User: How does this nanobody sit on its target, a type IV restriction endonuclease Mrr domain-containing protein from Catenulispora?

Target: MSDALMWSPNNGSGSEATVVEVFSKWLAEQGWELTRLPAHGDYPDIDARHPDGRRLVVEAKGFTRDSSTDLDAGYGQLLRRMKGEPATTYALVVAGTVVRFAQRVPSEVRSALGISLYTVDFTGKVALVDGSPL

Starting nanobody: QVQLVESGGGLVQAGGSLRLSCAASGSIFRIVLMGWYRQAPGKQRELVATITMLGKISYADSVKGRFTISRDNAKNTVYLQMNSLKPEDTAVYYCRHYVLRGSSLGDYWGQGTQVTVSS

Folding the sequences together gives this model.
Amino acid sequence: MSDALMWSPNNGSGSEATVVEVFSKWLAEQGWELTRLPAHGDYPDIDARHPDGRRLVVEAKGFTRDSSTDLDAGYGQLLRRMKGEPATTYALVVAGTVVRFAQRVPSEVRSALGISLYTVDFTGKVALVDGSPL
Amino acid sequence: QVQLVESGGGLVQAGGSLRLSCAASGSIFRIVLMGWYRQAPGKQRELVATITMLGKISYADSVKGRFTISRDNAKNTVYLQMNSLKPEDTAVYYCRHYVLRGSSLGDYWGQGTQVTVSS
């Protein structure tokens, strides 16, 4: 049932941009300060800092025609950014309709890599699938 | 294709030591996670130890202090030094490599090597 009323790339609902916007708002509500990112270059979708000294690096993926490939690319992007910086954690945030593609990487592997997995649904609700809560 | 070749298994008396090696060959761009798993007869496969590309190491509680995982990135090889072996360590040990190839992830497993610890 839930997927029949879910996001579509044709109406902007469930797009990566929408996932970024929803998750960014949710982070701000949790006390995170979002870093202003340049318009071009190899930057994460979200780079946030918390007053307690933590940094969060996020790749976001929305619903697309080729979500399987896009989710693998999301992991690749996170992995390339992992440089061992102190107090830095990593998350993949996805539209709920594509979470199964993110779960092709087993939860034990995400845990070993320090990657938390979140979903955003069409109502704007953020849910932790697995990993460390913020 | 990526191929994993394990070596170093065998029969050893309780209290003894073995060193397992797992070398990866083929088209590899970046190894993200290397690990050892084991499966005893009638049991589910379980994690023994992992090491990530950034050097983060994790062990199962049952082997902490006795087993040591290490790697040689130049040879795409992971090792498991097993000391103070117990009969309950008897299992087939499997090497696993999680590999980043371009923007795709691949999950590769070795064929397994038998470790038998006699009392």

Model: All structures and binding effects here are inferred by computation, not observed. Numbering is sequential along each chain, not by an antibody scheme.

The binder covers a largely helical patch. In CDR1, Val32 touches target Leu79 and Leu113. In CDR2, Thr52, Met53 and Leu54 span target Leu79, Met82, Gly84, Ala112 and Leu113. In CDR3, Arg96 forms a salt bridge with target Glu108, while Tyr98, Leu100 and Leu105 supply packing. This design is the first reference for judging binder mutations.

User: What does p.Leu105Ile do in CDR3?

Model: Leu105 rests against target Tyr75 and Leu79. The mutation is predicted to weaken binding, so the reference stays. Isoleucine meets target Asp72 and Val105 instead; branching nearer the backbone may fit the original hydrophobic spot poorly.

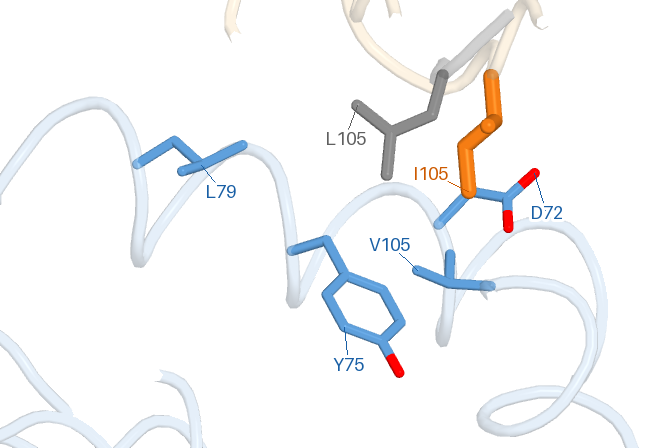
The p.Leu105Ile site with target Asp72, Tyr75, Leu79 and Val105, showing the old side chain in gray, the new in orange and the target in blue. Here and below, any dashes link polar atoms that lie close in one sampled model; some don't hold up in repeat predictions, and the text doesn't count them.

User: What about p.Met53Phe, p.Ser58Asn and p.Ser104Leu together?

Model: Met53 contacts target Leu79 and Met82, Ser58 in CDR2 has no lasting partner, and Ser104 in CDR3 grazes target Asp72. The calculation favors this candidate, which becomes the reference. Phe53 packs against target Met82, Asn58 brushes Ala112, and Leu104 covers Asp72 and Ala73. Added hydrophobic surface may help, though no mutation can be credited alone.

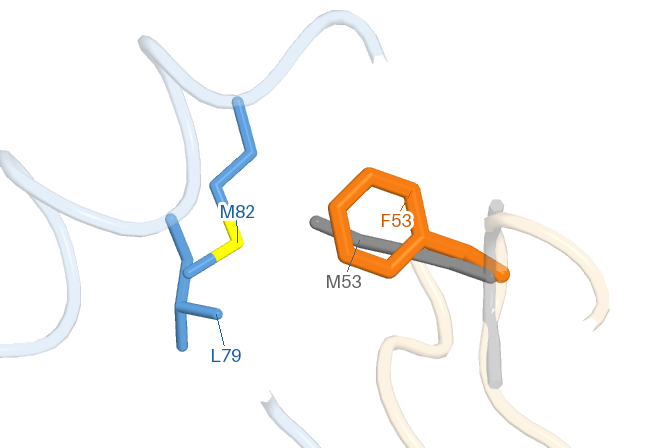
The p.Met53Phe site with target Leu79 and Met82.

User: And p.Gly102Asn in CDR3?

Model: Gly102 hydrogen-bonds through its backbone to target Arg80. Its replacement is disfavored by the calculation and dropped. Asparagine holds no steady contact, perhaps because that bond needs a backbone shape glycine adopts more easily.

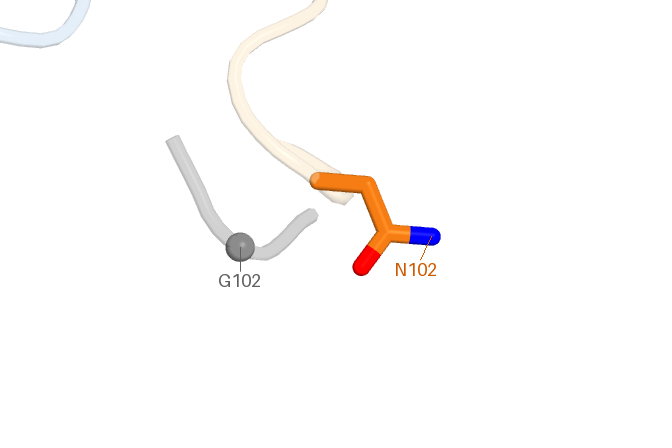
The p.Gly102Asn site, with no target residue close enough to draw.

User: How do p.Val32Ala, p.Leu54Ile and p.Ser103Trp fare?

Model: Val32 touches target Leu79 and Leu113, Leu54 touches Met82 and Gly84, and Ser103 in CDR3 skims Asp72, Ala73 and Gly76. Together they are predicted to weaken binding and are discarded. Ala32 loses target Leu113 and Ile54 loses Met82, possibly outweighing Trp103's new packing against Arg80.

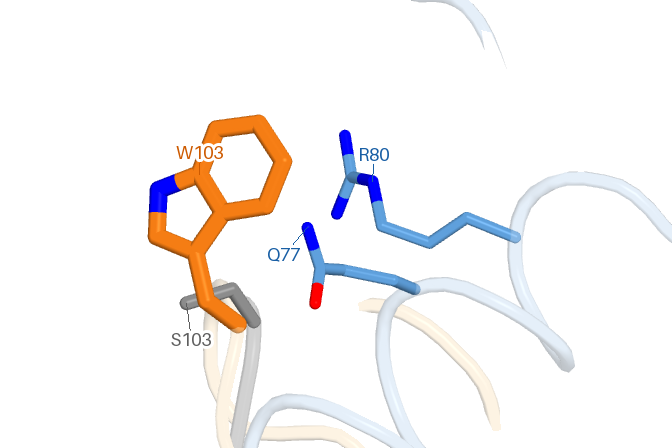
The p.Ser103Trp site with target Gln77 and Arg80.

User: What about p.Ser103Asp alone?

Model: Ser103 has only those glancing contacts. Aspartate is predicted to strengthen binding and joins the reference. It forms a salt bridge with target Arg80, the likely source of the gain. Binder Leu100 also reaches target Leu79, and binder Leu105 gains a backbone-to-backbone hydrogen bond with target Asp72.

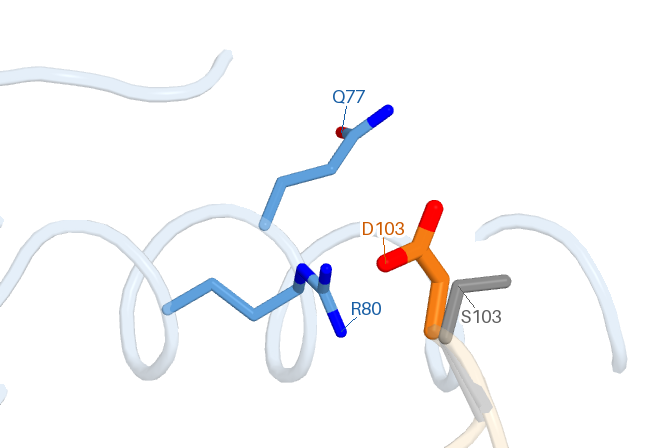
The p.Ser103Asp site with target Gln77 and Arg80.

User: And p.Val32Met, p.Thr52Trp and p.Asp103Val?

Model: Val32 lies against target Leu79 and Leu113, Thr52 against Ala112 and Leu113, and Asp103 pairs with Arg80. The calculation strongly disfavors the set, leaving the reference unchanged. Met32 keeps only target Leu79, Trp52 packs and hydrogen-bonds at Leu113, and Val103 touches Ala73. The salt bridge disappears, and bulk may unsettle CDR2, whose Phe53, Leu54 and Lys56 all lose contacts.

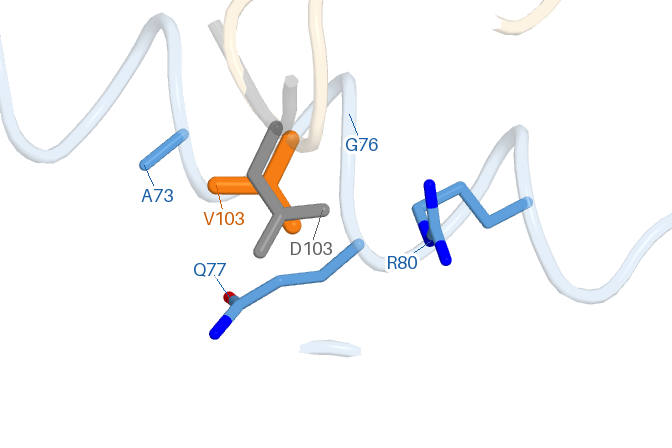
The p.Asp103Val site with target Ala73, Gly76, Gln77 and Arg80.

User: What happens with p.Asp103Asn and p.Leu105Ser?

Model: Asp103 pairs with target Arg80, while Leu105 packs against Tyr75 and Leu79 and bonds to Asp72's backbone. This pair is predicted to weaken binding sharply and is dropped. The binder shifts, with Asn103 at target Thr69 and Ser105 grazing Asp72. Removing both a charge and a hydrophobic anchor probably loosens CDR3.

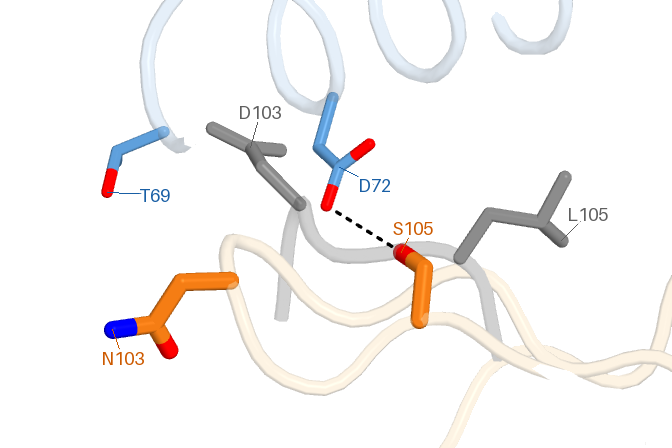
The p.Asp103Asn and p.Leu105Ser sites with target Thr69 and Asp72, the old binder overlaid on the new pose.

User: How about p.Tyr98Asn?

Model: Tyr98 lies on target Val105 and Val109. Asparagine is heavily disfavored by the calculation, so tyrosine stays. Asn98 only brushes target Val109, and several CDR2 contacts vanish. A small polar group probably cannot cover the valines as a ring does.

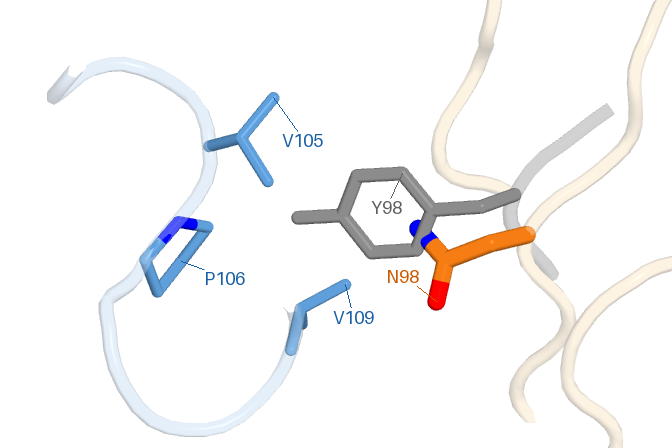
The p.Tyr98Asn site with target Val105, Pro106 and Val109.

User: And p.Tyr98Phe with the reversions p.Phe53Met and p.Asp103Ser?

Model: Tyr98 covers those valines, Phe53 now touches both target Leu79 and Met82, and Asp103 pairs with Arg80. The combination is predicted to weaken binding greatly and is set aside. Phe98 and Met53 keep the same partners, but Ser103 gives up the salt bridge. That loss is a plausible cause; phenylalanine's own effect is unresolved.

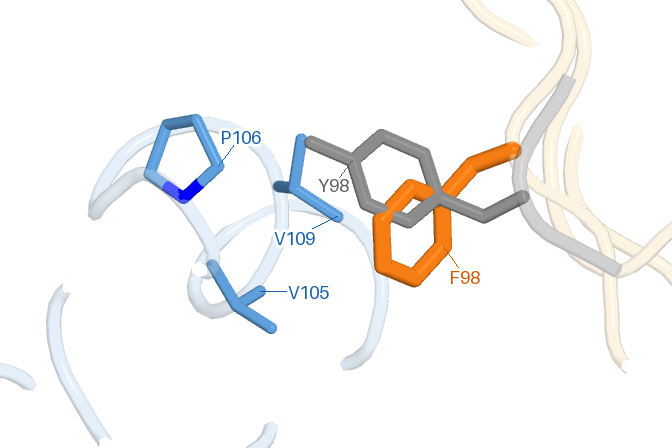
The p.Tyr98Phe site with target Val105, Pro106 and Val109.

User: What do p.Ile28Asn and p.Arg30Glu do in CDR1?

Model: Ile28 has no steady partner, and Arg30 hydrogen-bonds to target Leu79's backbone. The pair is favored by the calculation and carried forward. Asn28 stays uninvolved, while Glu30 forms a salt bridge with target Arg80, although binder Phe29 and Val32 lose packing. Reversing the charge beside an arginine plausibly helps, but the mutations are not separated.

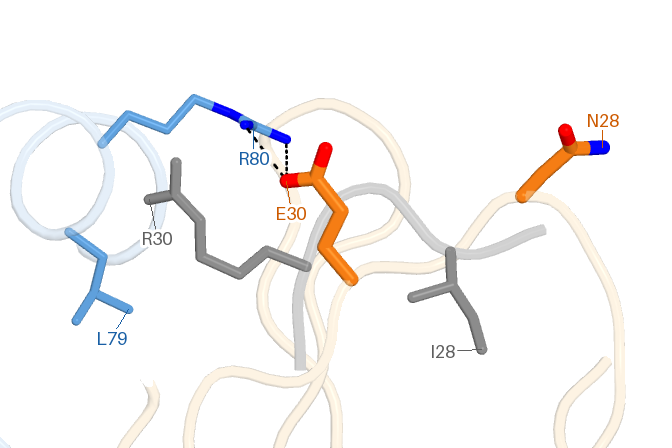
The p.Arg30Glu and p.Ile28Asn sites with target Leu79 and Arg80.

User: What about p.Asp107Gly in CDR3?

Model: Asp107 makes no persistent target contact. Predicted binding is essentially unchanged, and the reference stands. Glycine makes none either, and contacts gained and lost elsewhere may cancel out.

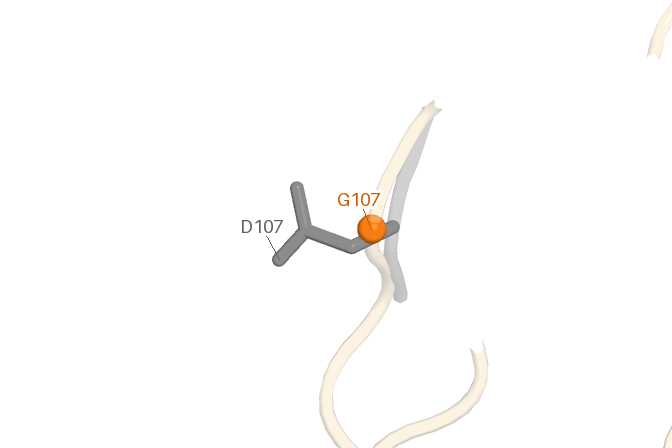
The p.Asp107Gly site, with no target residue near enough to show.

User: And p.Tyr98Gln?

Model: Tyr98 again starts on target Val105 and Val109. The calculation strongly disfavors glutamine, which is not kept. The binder docks differently, with Gln98 against target Glu33 and Leu34, hydrogen-bonding to the latter's backbone. This suggests the ring helps hold the original pose.

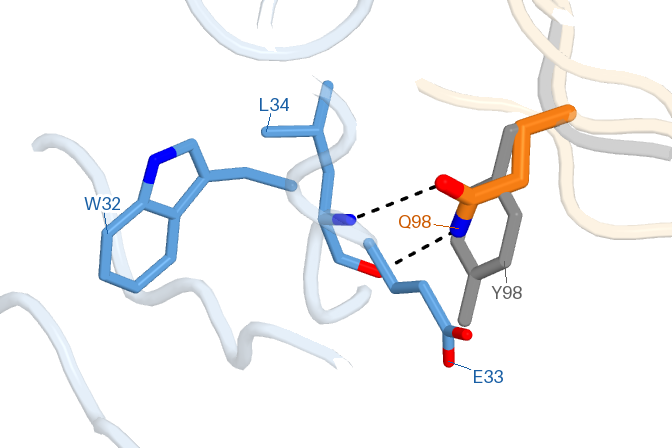
The p.Tyr98Gln site with target Trp32, Glu33 and Leu34, the old binder overlaid on the new pose.

User: How does p.Phe53Leu compare?

Model: Phe53 sits against target Leu79 and Met82. Leucine is predicted to weaken binding markedly, so phenylalanine remains. Leu53 has no lasting contact. Since methionine also touches both partners, reach probably matters as well as hydrophobicity.

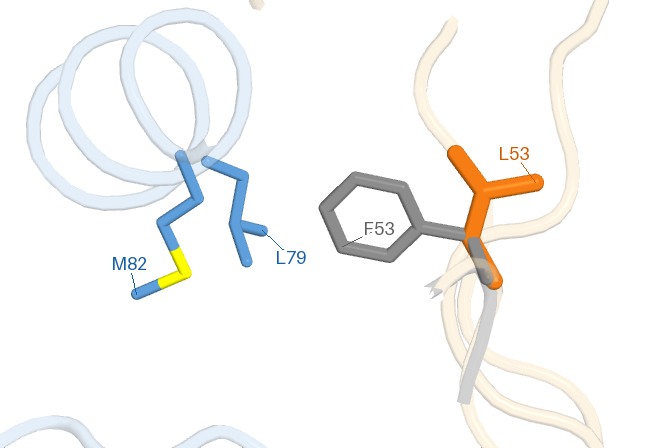
The p.Phe53Leu site with target Leu79 and Met82.

User: What about p.Glu30Ile?

Model: Glu30 pairs with target Arg80. This candidate is heavily disfavored by the calculation and dropped. Isoleucine merely grazes that arginine, and binder Leu105 loses its backbone bond to target Asp72. This single mutation supports a real role for the negative charge in the model.

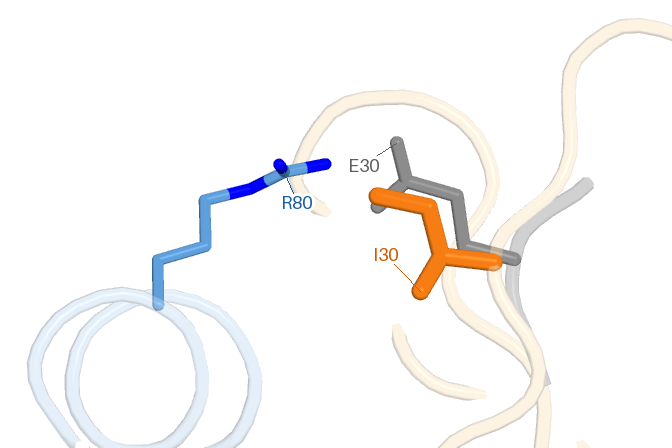
The p.Glu30Ile site with target Arg80.

User: And p.Leu33Ser, p.Leu104Tyr and p.Leu105Tyr?

Model: Leu33 in CDR1 touches target Leu113, Leu104 covers Asp72 and Ala73, and Leu105 engages Asp72, Tyr75 and Leu79. The trio is predicted to weaken binding severely and is discarded. No reliable binding arrangement emerges, so contacts cannot explain the result. Lost packing and crowding by tyrosines are both possible.

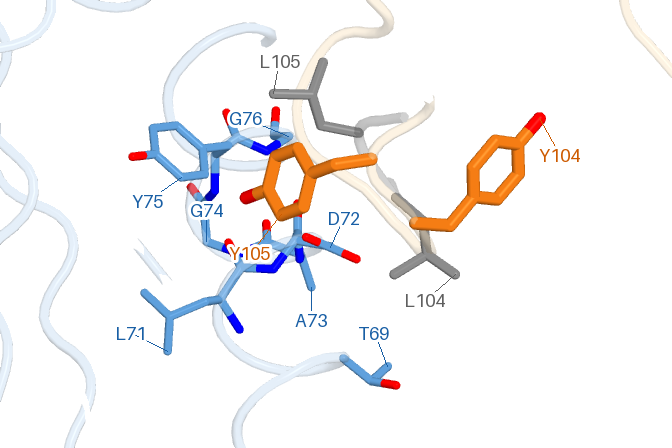
The p.Leu105Tyr and p.Leu104Tyr sites with target Thr69 and Leu71 through Gly76, the candidate overlaid on the earlier pose.

User: What does p.Leu54Tyr do?

Model: Leu54 rests on target Met82. The calculation strongly disfavors tyrosine, and leucine stays. Tyr54 keeps that contact and adds a hydrogen bond to target Leu113's backbone, while binder Tyr98 loses target Val105. These contacts do not readily explain so large a penalty.

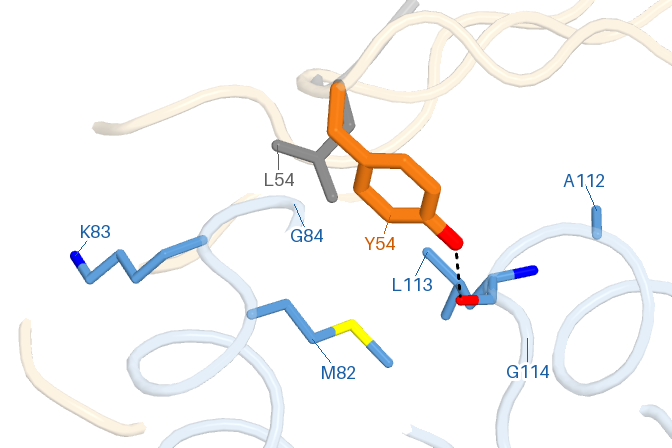
The p.Leu54Tyr site with target Met82, Lys83, Gly84, Ala112, Leu113 and Gly114.

User: Which design is best overall, and what does this target want?

Model: The best carries p.Ile28Asn, p.Arg30Glu, p.Met53Phe, p.Ser58Asn, p.Ser103Asp and p.Ser104Leu. It is predicted to bind far more strongly than the start, with a confidently modelled interface.

Final nanobody: QVQLVESGGGLVQAGGSLRLSCAASGSNFEIVLMGWYRQAPGKQRELVATITFLGKINYADSVKGRFTISRDNAKNTVYLQMNSLKPEDTAVYYCRHYVLRGDLLGDYWGQGTQVTVSS

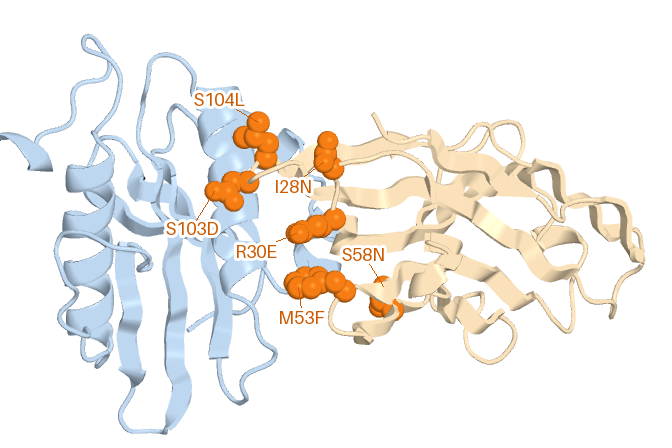
The final complex, with the target pale blue, the binder pale orange and side chains differing from the start as orange spheres.

The predictions favor acidic side chains at binder positions 30 and 103, both pairing with target Arg80, and glycine at 102, whose backbone bonds to the same arginine.

Around these, they favor well-fitted hydrophobic groups: Tyr98 over target Val105 and Val109, Phe53 against Leu79 and Met82, Leu54 against Met82, and Leu105 against Tyr75 and Leu79. Binder Leu33, Thr52, Leu100 and Leu104 add packing, framework Leu47 touches target Glu108, and binder Lys56 bonds to target Ser111's backbone, though none is tested alone.

The calculations argue against neutralizing either acid, replacing the ring at 98 with an amide, putting leucine at 53 or enlarging 54 to tyrosine. Even isoleucine for leucine at 105 is disfavored, so shape appears to matter alongside chemistry.